# Mutating a minibinder against a DUF4440 protein

The target is a DUF4440 domain-containing protein from Actinomycetes. Its binding site consists mostly of loops, with small contributions from helices and strands.

Target sequence: MTTNLESDQAAVSAVPGQIVAAWAEQDGDAFARTFTPDGTMILPGVYRKGQDEIRTYMTAAFAGTLAHTRVTGAPIDLRFLTPDCALVITKGGVLAPGETEVPAERAIRATWVVVRRDDGWRLAAYQNSPVTEP

Starting binder, 69 residues: SSIREFLAQFSKEELRKILRKLWTALFHFQQAVAAIEDEEIGKKGKELAKAFGKALYDFNQAVEEYLKQ

Here is the predicted structure of the unmutated complex.
Amino acid sequence: MTTNLESDQAAVSAVPGQIVAAWAEQDGDAFARTFTPDGTMILPGVYRKGQDEIRTYMTAAFAGTLAHTRVTGAPIDLRFLTPDCALVITKGGVLAPGETEVPAERAIRATWVVVRRDDGWRLAAYQNSPVTEP
Amino acid sequence: SSIREFLAQFSKEELRKILRKLWTALFHFQQAVAAIEDEEIGKKGKELAKAFGKALYDFNQAVEEYLKQ
Repeated sequence: MTTNLESDQAAVSAVPGQIVAAWAEQDGDAFARTFTPDGTMILPGVYRKGQDEIRTYMTAAFAGTLAHTRVTGAPIDLRFLTPDCALVITKGGVLAPGETEVPAERAIRATWVVVRRDDGWRLAAYQNSPVTEP
Repeated sequence: SSIREFLAQFSKEELRKILRKLWTALFHFQQAVAAIEDEEIGKKGKELAKAFGKALYDFNQAVEEYLKQ
């Protein structure tokens, strides 16, 4: 059997880490490359479709209010819907400069739809929601 | 008076709480600005959020420097 469940679980689980790493580098292009070409990103008040729109949005954000920030997202659930499609659920959020934990009032849960492609597992859709009411 | 005198009015825990609240407010403002559909108004909102973020970062770094002592 080629790739086994354990290696696929590891690869899928690593996708949120790619976003964390791109954010740590403040790199909108690296951020966008984690998505499939037609991937979607939904944030509060934001809908962007495709790598170009995602790159443009995140690059501007990293030059603005997200400058000097980091993000965290720890997996809390992982399910394969098909051999080539997985859902990852994370809890985390944005870390302001000097913060080591996301304050409860800023905590989010996120759903990551991750799909197998020729070049590895890619993020087809991302969406988050506040853990607590605003 | 100096920034040091101002910061001395607060405990370490109070300063961390102040920063947490200010950063949270900034991120909420950015989210509100991101939802603005009017392109010109949205651009001005982003510029204001960026300016607020810069001032907040400078204050953040002043607090961190103060607390290192």

All structures and binding outcomes here are computed, and none is measured. Each mutant is built from, and compared with, the best design so far, called the reference. Mutated residues always belong to the binder, and the residues they contact belong to the target. The binder faces the site with its second and third helices.

## 1. F27G + Q30V + A35E + E64K

Phe27 rests against target Leu66, Thr69, Val94, Ala96 and Arg106. Gln30 touches Thr65 and hydrogen-bonds to the target's Tyr57. Ala35 grazes Gly45, and Glu64 grazes Pro97 and Gly98. Does binding survive these mutations intact?

Prediction: No, it weakens greatly, and no reliable pose emerges. Glycine removes the ring that fills a largely nonpolar patch, making it the likeliest of the four causes.

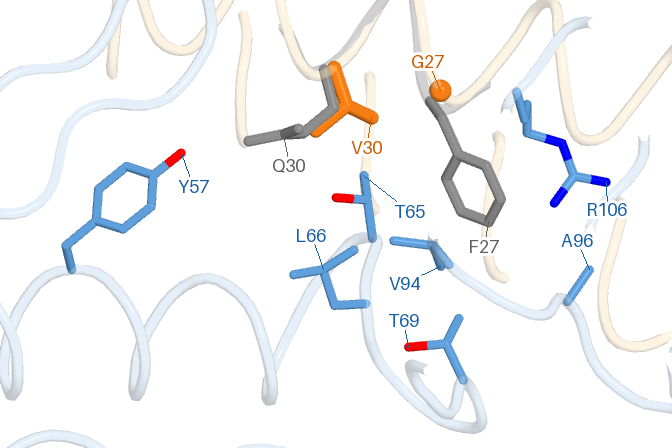
F27G and Q30V overlaid on the reference pose near target Thr65, Leu66 and Val94, with old side chains gray, new ones orange and target residues blue. These views use one predicted model apiece and draw its polar contacts as dashes; the text goes by what most predictions agree on, which may be fewer bonds.

## 2. R20A + L26F + K50A + E64H

Arg20 lies against target Pro103 and forms a salt bridge with Glu105. Leu26 contacts Thr65, Lys50 contacts Gly64, and Glu64 skims Pro97 and Gly98. Does this mutant hold the target any differently?

Prediction: Yes, it loses much of its hold. Ala20 keeps Pro103 but cannot pair with Glu105, Phe26 only brushes Thr65, and Ala50 falls out of contact. These losses apparently outweigh the gains, which include His64 against Gly98.

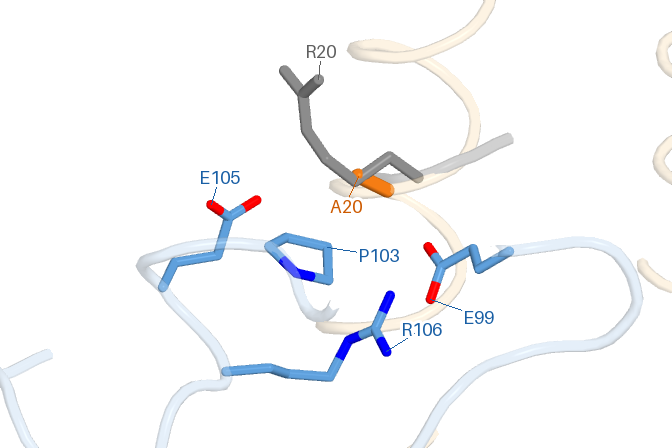
R20A beside target Pro103 and Glu105.

## 3. L26Q + G53N

Leu26 sits against target Thr65, while Gly53 has no lasting contact. What happens to binding with this pair?

Prediction: It improves, and the mutant becomes the reference. Gln26 hydrogen-bonds to the backbone of Thr65, and Asn53 to that of Thr65 and Ala67. Amide side chains suit a loop's exposed backbone, which probably explains the gain, though their shares cannot be separated.

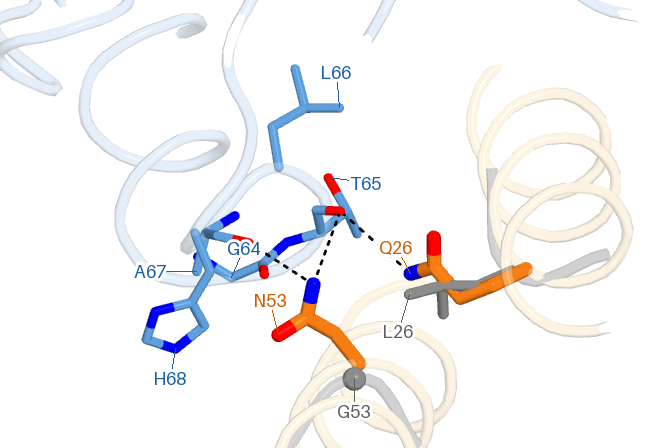
G53N and L26Q beside target Thr65 and Ala67.

## 4. R20M + F27L + A35L + K50L

Arg20 contacts target Pro103, and Phe27 covers Thr69, Val94, Ala96 and Arg106. Ala35 grazes Gly45, and Lys50 meets Gly64. Is this mutant a stronger or weaker binder than the reference?

Prediction: Much weaker. Leu27 keeps Val94 and Arg106 but loses Thr69 and Ala96, and Leu50 only skims Ala63 and Gly64. Met20 touches Pro103 and Glu105. Leucine may be too small to stand in for the ring at 27.

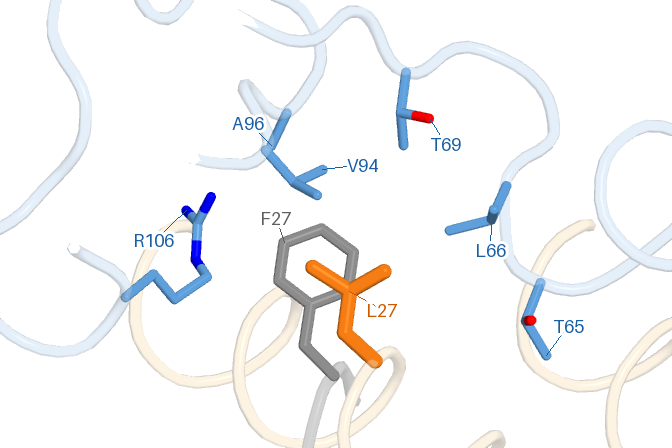
F27L among target Thr69, Val94, Ala96 and Arg106.

## 5. W23M + N53S

Trp23 lies on target Ala96 and Pro97, and Asn53 bonds to the backbone of Thr65 and Ala67. Do these mutations strengthen, weaken or preserve binding?

Prediction: They weaken it sharply, leaving no dependable pose. Methionine lacks the flat face that tryptophan offers proline, and serine may be too short to bridge the loop.

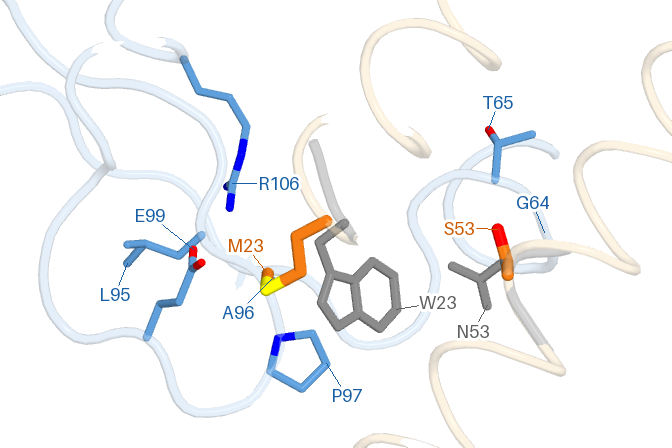
W23M and N53S overlaid on the reference pose near target Thr65, Ala96 and Pro97.

## 6. W23Y + F27M + K50T + E64L

Trp23 and Phe27 together cover the patch around target Val94, Ala96 and Pro97. Lys50 touches Gly64, and Glu64 brushes Pro97 and Gly98. Does binding come through intact?

Prediction: No, it is far weaker, and the binder cannot be placed with confidence. Shrinking one ring and removing its neighbor probably leaves the patch poorly filled.

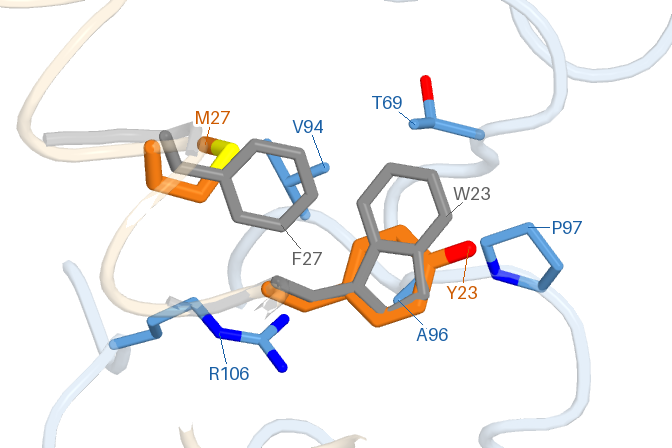
F27M and W23Y overlaid on the reference pose near target Val94, Ala96 and Pro97.

## 7. R20Y + N53L

Arg20 rests on target Pro103, and Asn53 bonds to the backbone of Thr65 and Ala67. Does swapping both change the binder's hold?

Prediction: Yes, it loosens greatly, with no trustworthy pose. Leucine matches asparagine roughly in size, but its side chain cannot hydrogen-bond. Tyrosine also removes a positive charge near Glu105, so either mutation could be responsible.

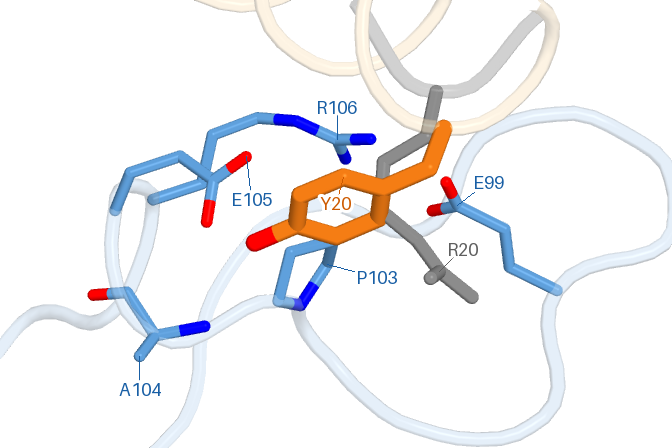
R20Y overlaid on the reference pose near target Pro103 and Glu105.

## 8. Q30E + Q31E + Y57Q + Q61A

Gln30 contacts target Thr65, and Gln31 contacts Pro44. The binder's Tyr57 lies against His68 and Pro97, and Gln61 grazes Pro97. What becomes of binding?

Prediction: It gets much weaker, and no clear pose results. Plausible causes are the missing ring at 57 and the cost of burying new negative charges against uncharged residues.

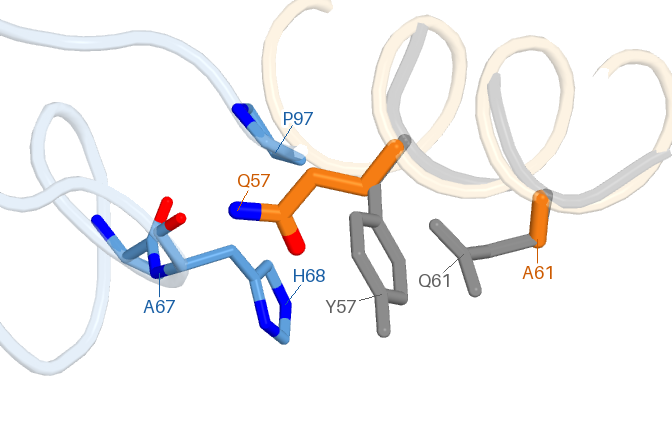
Y57Q and Q61A overlaid on the reference pose near target His68 and Pro97.

## 9. Q31L + Y57F

Gln31 touches target Pro44, and the binder's Tyr57 touches His68 and Pro97. Is this more hydrophobic mutant stronger or weaker than the reference?

Prediction: Far weaker. Leu31 and Phe57 keep the same partners, so the contacts do not explain the drop. The lost amide or hydroxyl may matter in some other way.

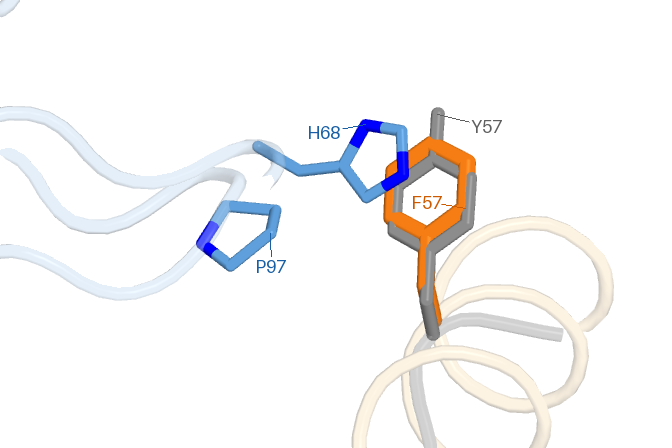
Y57F beside target His68 and Pro97.

## 10. W23I + A35S

Trp23 covers target Ala96 and Pro97, while Ala35 just reaches Gly45. Is binding strengthened, weakened or preserved?

Prediction: Greatly weakened, with no reliable placement. Since Ala35 is peripheral, suspicion falls on position 23, where compact, branched isoleucine cannot reproduce tryptophan's broad surface.

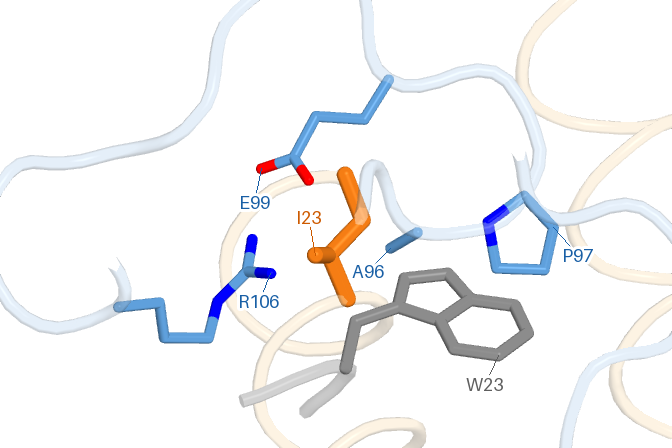
W23I near target Ala96 and Pro97.

## 11. W23F + F27L

Trp23 meets target Ala96 and Pro97, and Phe27 meets Thr69, Val94, Ala96 and Arg106. Does binding survive the exchange?

Prediction: No, it falls steeply and the pose is uncertain. Both replacements are nonpolar but smaller, suggesting that this patch needs size and shape as well as hydrophobicity.

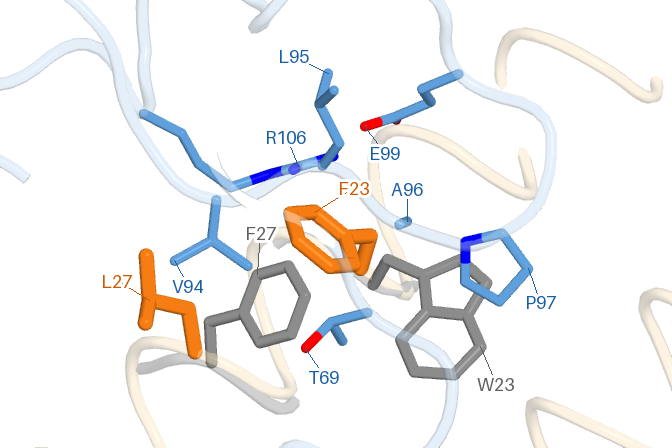
F27L and W23F overlaid on the reference pose near target Val94, Ala96 and Pro97.

## 12. Y57L + E64A

The binder's Tyr57 spans target His68 and Pro97, and Glu64 skims Pro97 and Gly98. Does the mutant hold on any differently?

Prediction: Yes, much less well. Leu57 keeps only His68, and Ala64 loses touch. Binder residues Gln26, Phe27 and Lys50 also shed contacts, hinting that the tyrosine helps seat both helices.

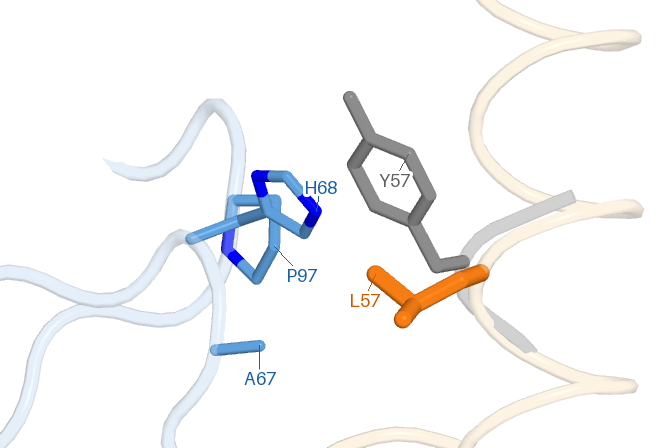
Y57L near target His68 and Pro97.

## 13. H28R + Q30I

His28 has no persistent contact, and Gln30 lies against target Thr65. What happens to binding?

Prediction: It improves, and this mutant becomes the reference. Arg28 reaches Pro134, and Ile30 keeps Thr65. Binder residues Phe27, Ala34 and Ala49 gain contacts with Leu66, Gly45 and Thr65 respectively, although Gln26 loses its hydrogen bond. Arginine's reach and isoleucine's fit against threonine's methyl group may both help.

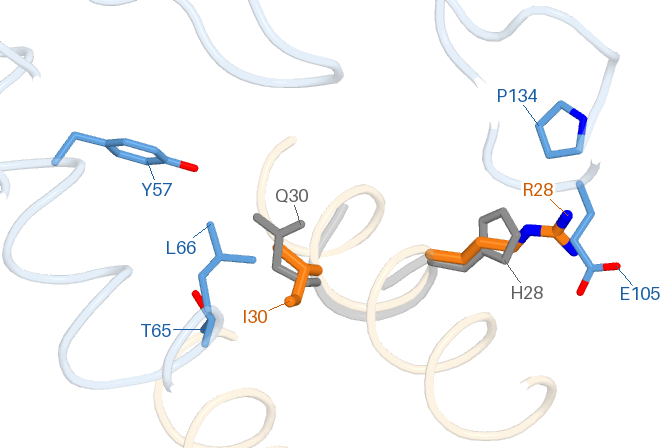
Q30I and H28R near target Thr65, Leu66 and Pro134.

## 14. D58K + K68A

Neither Asp58 nor Lys68 makes steady contact with the target. Is the mutant stronger or weaker than the reference?

Prediction: Neither, it is about on par, and the reference stays. The replacements also stay clear of the target, which probably explains why their charge matters little.

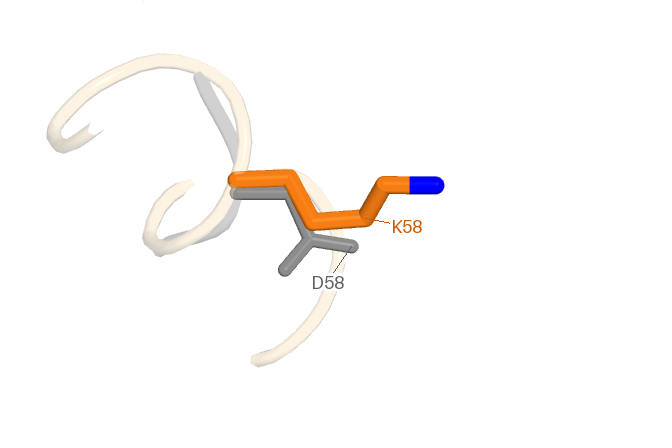
D58K, with no target residue close enough to draw.

## 15. W23F + K50D + Y57L + E64M

Trp23 and the binder's Tyr57 flank target Pro97, also touching Ala96 and His68 respectively. Lys50 meets Gly64, and Glu64 sits at the fringe near Gly98. Does this set strengthen, weaken or preserve binding?

Prediction: It weakens it severely, and no convincing pose remains. Reducing both side chains around Pro97 is a likely cause, and short, acidic Asp50 may add to it.

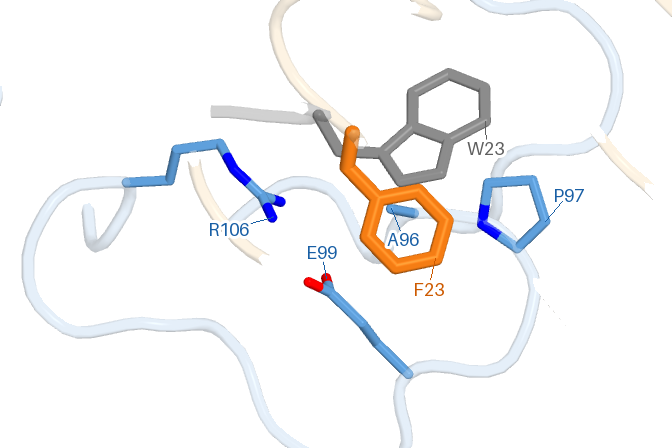
W23F near target Ala96 and Pro97.

## 16. F10Y + Q26L + K46E + Q69E

Phe10 and Gln69 make no steady target contact, and Gln26 now only brushes Thr65. Lys46 sits near the like-charged target Arg48. Does binding survive intact?

Prediction: Yes, and it improves, making this the reference. Glu46 and Leu26 graze Thr65, while Tyr10 and Glu69 stay out of contact. Binder Arg28 gains a hydrogen bond to the Glu105 backbone. Relief of repulsion from Arg48 is a plausible reason, though no salt bridge appears. The return to Leu26 suggests that glutamine is dispensable here.

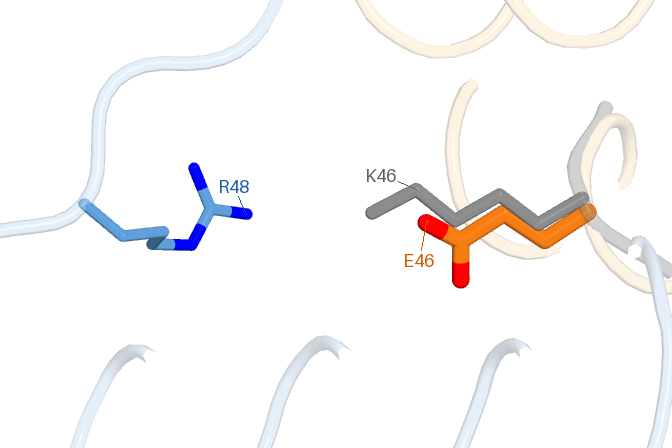
K46E near target Arg48.

## 17. T24D + A34V + Q61H + E64Q

Thr24 lies against target Arg106 and hydrogen-bonds to it. Ala34 touches Gly45, Gln61 grazes Pro97, and Glu64 grazes Gly98. Does the binder's hold change?

Prediction: Yes, it loosens greatly. Asp24 forms a salt bridge with Arg106 but sits near the like-charged Glu105. Val34 keeps Gly45, while His61 and Gln64 lose touch. Binder Arg28 loses Glu105 and Pro134, and Phe27 loses Leu66. Repulsion or valine's extra bulk may shift the helix.

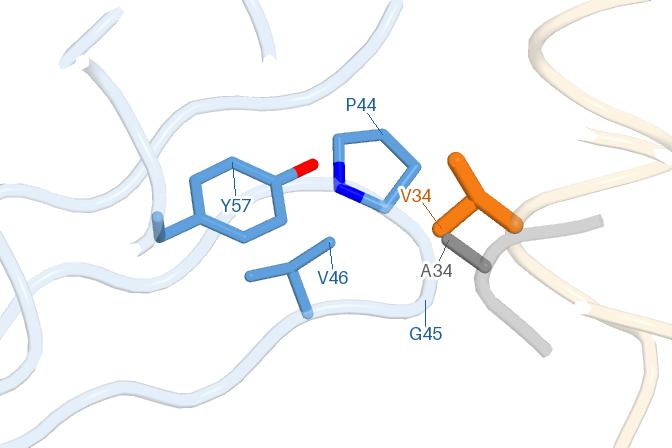
A34V near target Pro44, Gly45 and Val46.

## What the target wants

The best design is mutant 16, which carries F10Y + H28R + Q30I + K46E + G53N + Q69E. It has a confidently modelled interface and is predicted to bind far better than the start.

Final sequence: SSIREFLAQYSKEELRKILRKLWTALFRFIQAVAAIEDEEIGKKGEELAKAFNKALYDFNQAVEEYLKE

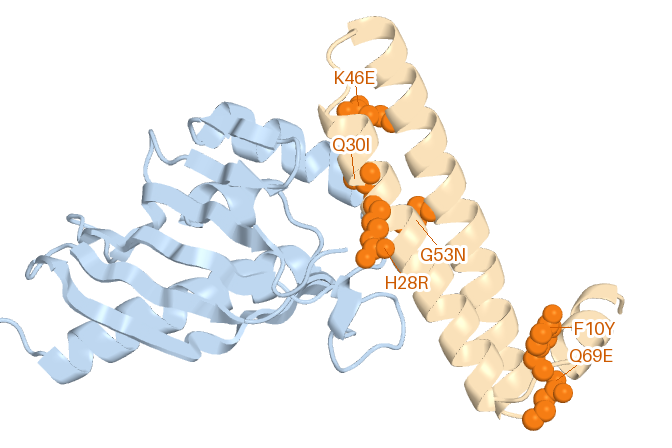
The final complex, with the target pale blue, the binder pale orange and side chains that differ from the start as orange spheres.

The predictions favor an aromatic core on the binder: Trp23 on target Ala96 and Pro97, Phe27 in the patch around Val94, and Tyr57 across His68 and Pro97. Along the target's Thr65 loop, they favor an amide at 53 for backbone hydrogen bonds, nonpolar Ile30 and the long side chain of Lys50. Binder Gln31 and small Ala34 cover target Pro44 and Gly45.

Near target Glu105 and Arg106, the favored arrangement is neutral, hydrogen-bonding Thr24 between positively charged Arg20 and Arg28. Binder positions 58 and 68 appear tolerant.

The predictions argue against shrinking the aromatic residues, removing the amide at 53, or placing like charges together, as with an acid at 24 or a base at 46. Because every mutant combines several mutations, these preferences for individual positions remain inferences.